Side-chain replacements in an antibody Fv against primosomal replication protein N

The target, primosomal replication protein N from a Gammaproteobacteria bacterium: MVVNPGNGGQPDNQLVLTGQLLKSAEVRTTPAGIPIARFVIAHQSRRSEAGQVRDVECRMSVVASGQALSAAVRQQPPGTWLKVTGFLSRAGYRAPDLRVALHALKIETVEIPVE

The starting Fv: VH: QVQLPESGPRLVKPSETLSLTCSVSGESVSSKKALWTWIRQHPGKGLEWIGNISGSGITKYSPSLKTRLTISIDTSKNQFYLRLNSATAADTAVYYCARMVSTQDEVLLDEEVEEVWGQGTTVTVSS VL: DIVMTQSPLSLPVTPGEPASISCRSSQSLLFQPDKQALDWYLQKPGQSPQLLIYLASNRASGVPDRFSGSGSGTYFTLKISRVEAEDVGVYYCMQATQWPETFGQGTKVEIK

The site combined a surface of strands, including I36, R38 and S61, with a loop bearing Y93, R94, A95 and P96. Binder residues are labeled VH or VL and numbered sequentially along each chain; unlabeled residues belong to the target. The structures were modeled, so every binding effect is a prediction rather than a measurement. Each step began from the best design so far, called the parent.

1. The first replacement was L to F at VH position 109, in CDR-H3, where leucine only grazed K23. The variant was predicted to bind far more avidly and became the parent. Phenylalanine lay against E26, R28, I36 and R38, its broad ring probably covering the hydrocarbon portions of these side chains better than leucine could.

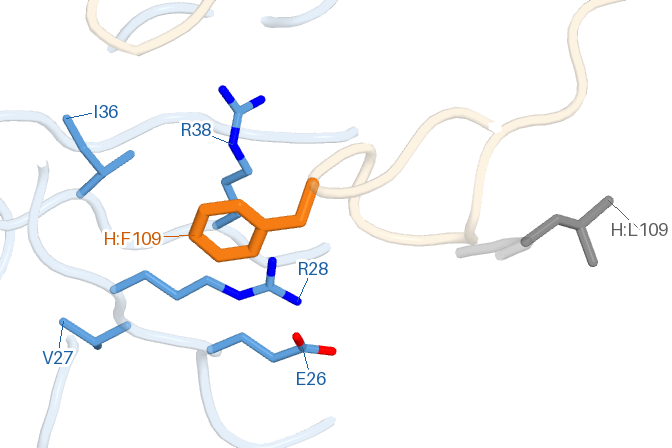
VH L to F at 109 near E26, R28, I36 and R38, with the old binder overlaid on the new pose (old side chain gray, new orange, target blue). Here and below, any dashes link polar atoms that lie close in one sampled model; the text follows the consensus of the predictions, so the two can differ.

2. This step combined E to H at VH position 111 with three VL replacements: Y to L at 54, T to W at 97 and Q to Y at 98. VH E111 had rested on Y93, which VL Y54 brushed; VL T97 had a backbone hydrogen bond to R90, which VL Q98 grazed. Modeled binding was less tight, and the parent stayed. Tryptophan added packing against R90 and Y93, but the pose shifted and VH D110 lost its salt bridge to R28, suggesting that losses elsewhere outweighed the local gain.

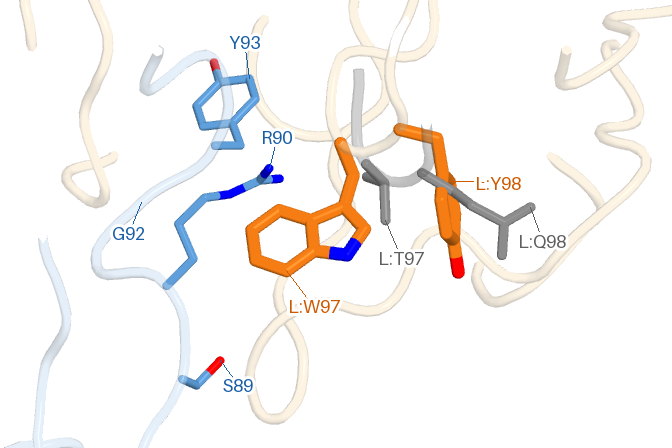
VL T to W at 97 and Q to Y at 98, near R90 and Y93.

3. Next came A to R at VH position 34, which skimmed P96, and L to S at VL position 55, which packed against Y93. The prediction was worse than for the parent, and neither was kept. Arginine found no steady partner, serine made a backbone hydrogen bond to Y93, and VH L35 left R94, A95 and P96. Reduced packing around the loop may explain the result.

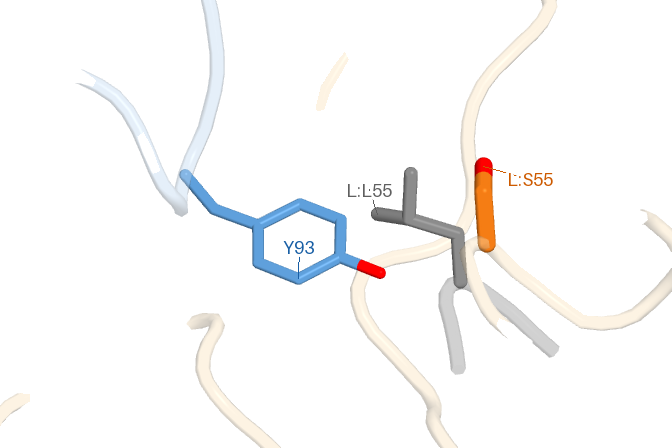
VL L to S at 55, beside Y93.

4. The lone replacement was W to Y at VL position 99, where tryptophan had no lasting target contact. Predicted affinity declined sharply, so the parent stood. Tyrosine made no lasting contact either. VH L35 lost A95 while VH Q104 gained R99, shifts that hardly explained so large an effect.

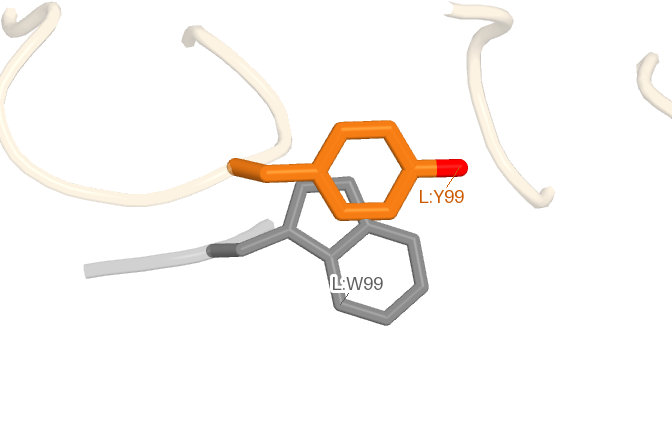
VL W to Y at 99, with no target residue close enough to draw.

5. This step changed V to S at VH position 113, where valine leaned on Y93. Computed affinity fell, and valine was retained. The small polar serine lost that contact, VH F109 left R38, and the salt bridge from VH D110 to R28 disappeared. Valine may have helped position CDR-H3.

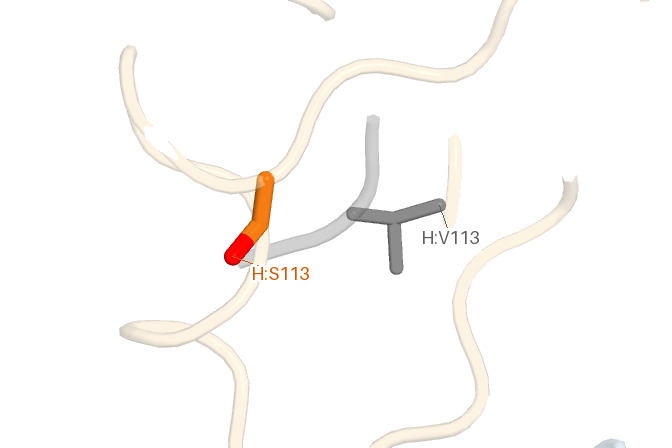
VH V to S at 113, with the old binder overlaid on the new pose.

6. The replacement was L to P at VH position 108, where leucine sat against S61. The variant was expected to bind far less avidly and was dropped. Proline made no steady contact, and packing on R90, Y93 and H103 was lost elsewhere. Its restricted backbone, lacking an amide hydrogen, probably suited this stretch poorly.

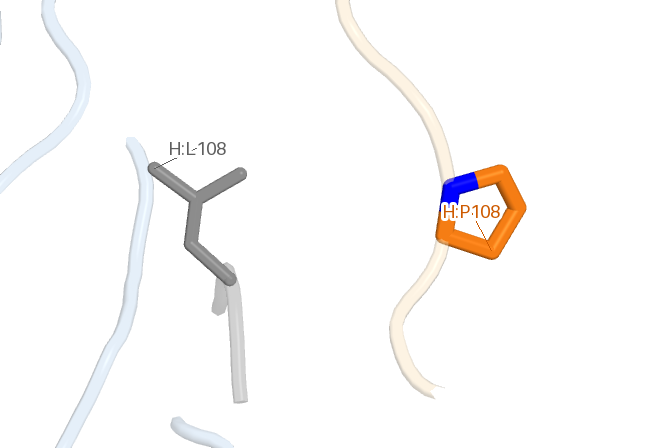
VH L to P at 108, with the old binder overlaid on the new pose.

7. VH received M to L at position 100, S to I at 102 and V to L at 107, and VL received A to G at 96. VH M100 had grazed R94, VH S102 had packed against it, and VH V107 had met E26 and R38; VL A96 had contacted R90 and Y93. Together they left the binder predicted to bind more tightly, making a new parent. VH L100 packed against R94, VH I102 added Y93, and VH L107 added F39, while VL G96 made only glancing contacts. Fuller hydrophobic packing plausibly helped, though no replacement was isolated.

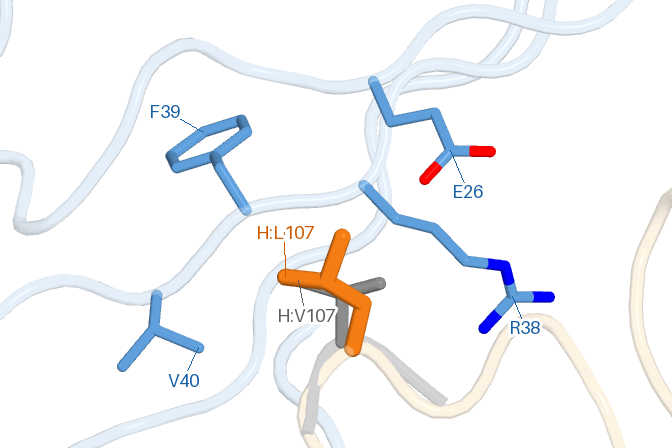
VH V to L at 107, near E26, R38, F39 and V40.

8. This step paired T to L at VL position 97 with W to Y at VL position 99. Threonine had a backbone hydrogen bond to R90, and tryptophan had no steady partner. The pair was predicted to bind better than the parent and was carried forward. Leucine kept the backbone bond, while tyrosine packed against A95 and hydrogen-bonded to its backbone. Given step 4, tyrosine's effect apparently depended on VL L97, the step 7 replacements, or both.

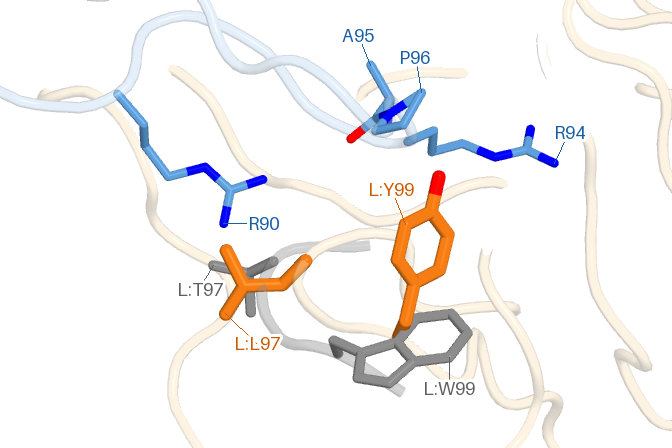
VL T to L at 97 and W to Y at 99, near R90, R94, A95 and P96.

9. The replacements were L to D at VH position 100, F to L at VH 109, K to P at VL 35 and D to N at VL 39. The old residues had respectively touched R94, covered the patch around R28, sat near the like-charged R38, and bonded to Y93 and R94. Predicted affinity declined steeply, and the parent remained. No reliable pose emerged, so contacts could not explain the loss.

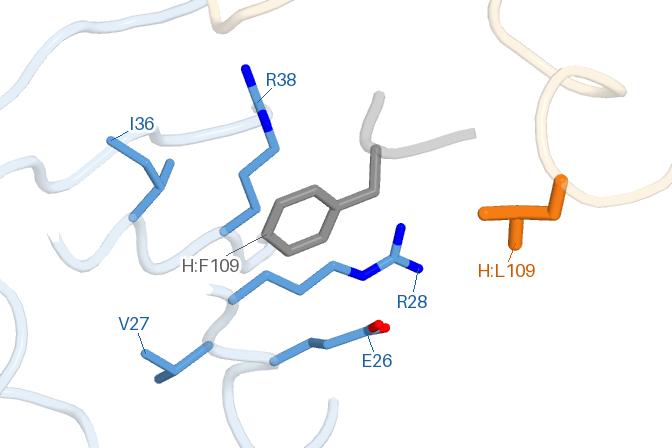
VH F to L at 109 near E26, R28, I36 and R38, with the variant overlaid on the parent's pose.

10. L to Q at VH position 100 accompanied three VL replacements: L to E at 97, Y to V at 99 and E to Q at 101. These positions had contacted R94, R90, A95 and R94, respectively. Modeled affinity fell greatly, and none was kept. VL E97 gained a salt bridge to R90, but VL Q101 lacked the one to R94, VH Q100 merely brushed R94, and VL V99 lost A95. The new charge pair apparently could not offset a looser grip on the loop.

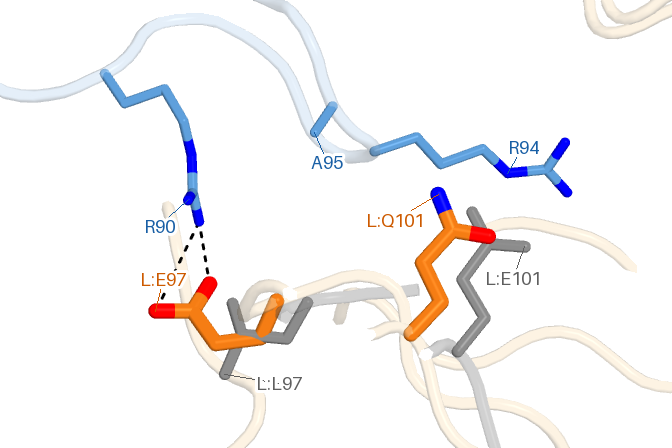
VL E to Q at 101 and L to E at 97, near R90, R94 and A95.

11. This step changed only D to M at VL position 39. Aspartate had packed against Y93, hydrogen-bonded to it and formed a salt bridge with R94. The variant was predicted to bind less avidly and was set aside. Methionine kept only the packing, which suggested that the carboxylate's polar interactions mattered.

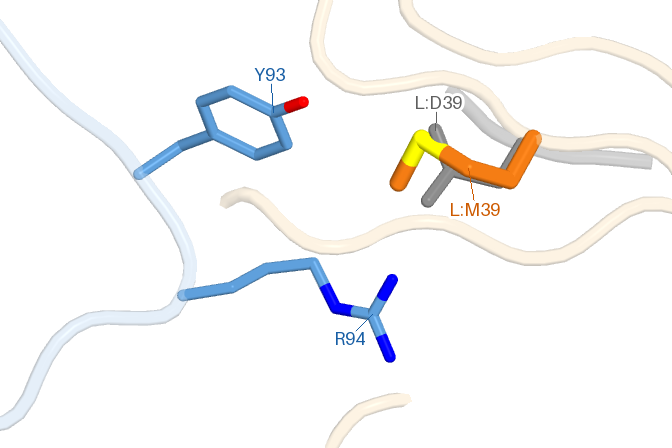
VL D to M at 39, beside Y93 and R94.

12. E to Q at VH position 115 came with three VL replacements: Q to F at 32, Y to F at 54 and L to I at 55. VH E115 had paired with R94, and VL Q32 had hydrogen-bonded to R38, H103 and the R90 backbone; VL Y54 had grazed Y93, and VL L55 had rested on it. Computed binding was much less tight, leaving the parent in place. VL F32 packed against V63 and H103 without those hydrogen bonds, and VH Q115 lost the salt bridge. Either loss could have contributed.

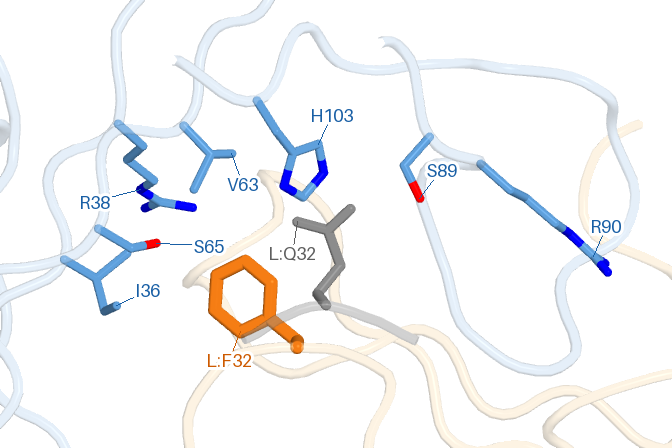
VL Q to F at 32, near R38, V63, R90 and H103.

13. VH received I to S at position 102, Q to S at 104 and F to L at 109, alongside G to A at VL 96. The old residues had respectively contacted Y93, both A91 and R99, the patch around R28, and the R94 backbone. The prediction was far worse than for the parent, which stayed. The serines made hydrogen bonds and alanine packed against Y93 and R94, but VH S104 missed A91 and VH L109 missed I36. Thinner coverage of the strands would fit step 1, though the cause was not isolated.

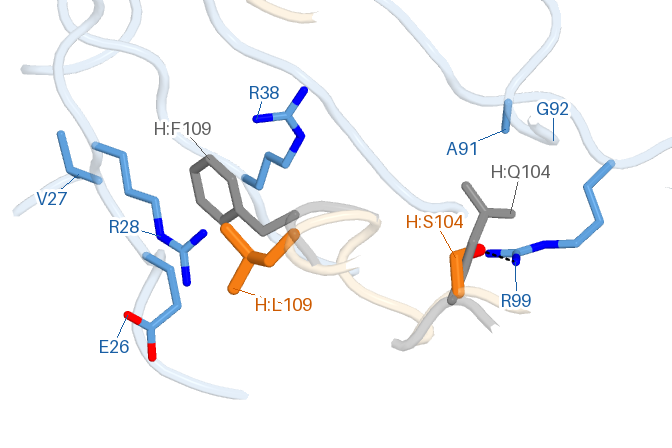
VH F to L at 109 and Q to S at 104, near E26, R28, R38, A91 and R99.

14. This step made I to V at VH position 58, K to R at VH 60, E to M at VH 115 and D to N at VL 39. The first two positions had packed against P96, and both acids had formed salt bridges with R94. Expected affinity declined markedly, and the set was discarded. VL N39 still hydrogen-bonded to Y93, but those salt bridges and P96 contacts vanished, probably loosening the hold on the loop.

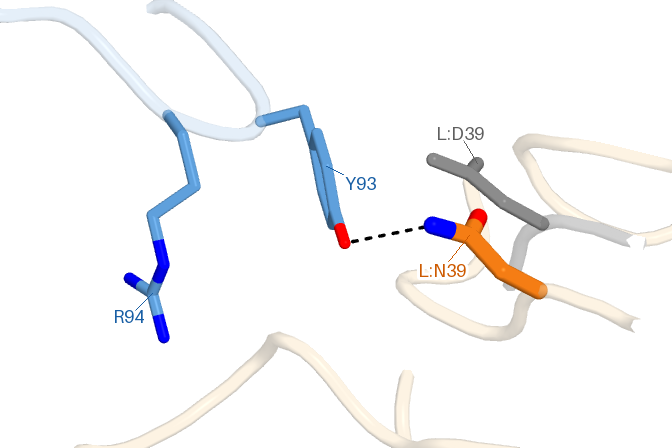
VL D to N at 39, beside Y93 and R94.

15. The replacements were L to V at VH position 107, F to E at VH 109, F to G at VL 31 and G to F at VL 96. The VH pair had covered the strands around R38, VL F31 had lain along R90 through Y93, and VL G96 had shared a backbone hydrogen bond with R94. Predicted affinity fell heavily, and the parent was kept. The variant could not be placed with confidence, so lost aromatic packing and crowding at VL 96 remained guesses.

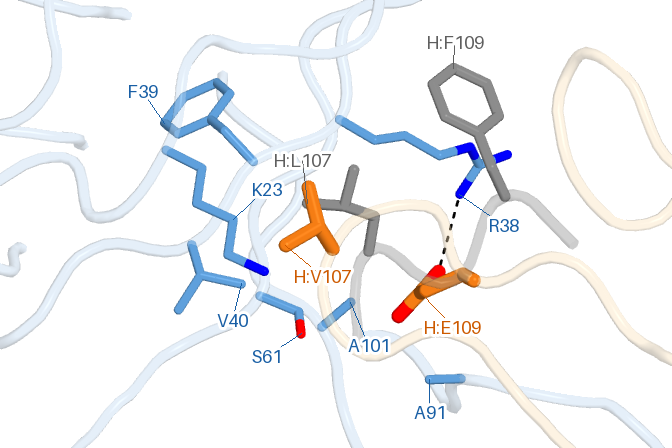
VH F to E at 109 and L to V at 107, with K23, R38, F39, V40 and S61.

The best design came from step 8, with a confidently modeled interface and predicted binding far better than at the start. It carried VH L100, VH I102, VH L107, VH F109, VL G96, VL L97 and VL Y99.

Its sequence: VH: QVQLPESGPRLVKPSETLSLTCSVSGESVSSKKALWTWIRQHPGKGLEWIGNISGSGITKYSPSLKTRLTISIDTSKNQFYLRLNSATAADTAVYYCARLVITQDELLFDEEVEEVWGQGTTVTVSS VL: DIVMTQSPLSLPVTPGEPASISCRSSQSLLFQPDKQALDWYLQKPGQSPQLLIYLASNRASGVPDRFSGSGSGTYFTLKISRVEAEDVGVYYCMQGLQYPETFGQGTKVEIK

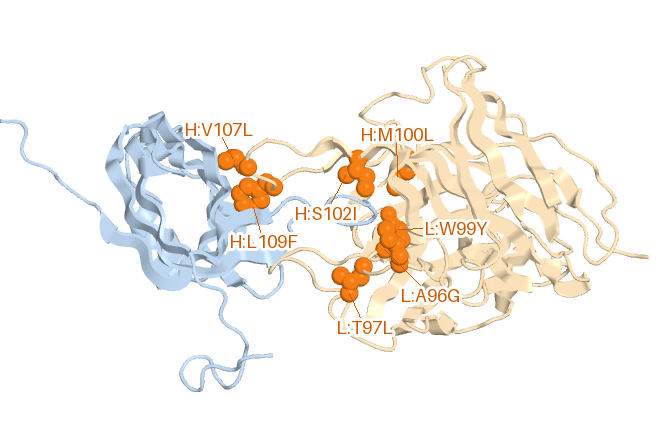
The final complex, with the target pale blue, the binder pale orange and side chains that differ from the start as orange spheres.

On the strands, the predictions favored an aromatic ring at VH 109, the only gain traced to a single replacement, with leucines at VH 107 and 108. Around R94 they favored acids: most directly VL D39 and, on evidence from combined replacements, VH E115 and VL E101. The preferred design also placed nonpolar side chains against Y93 and R94 from VH 100, VH 102, VL 31 and VL 55, and kept a hydrogen-bonding glutamine at VL 32. VL Y99 was favored only alongside other changes. The predictions argued against proline at VH 108, serine at VH 113, neutralizing the partners of R94, and trading established contacts for extra bulk or a new salt bridge.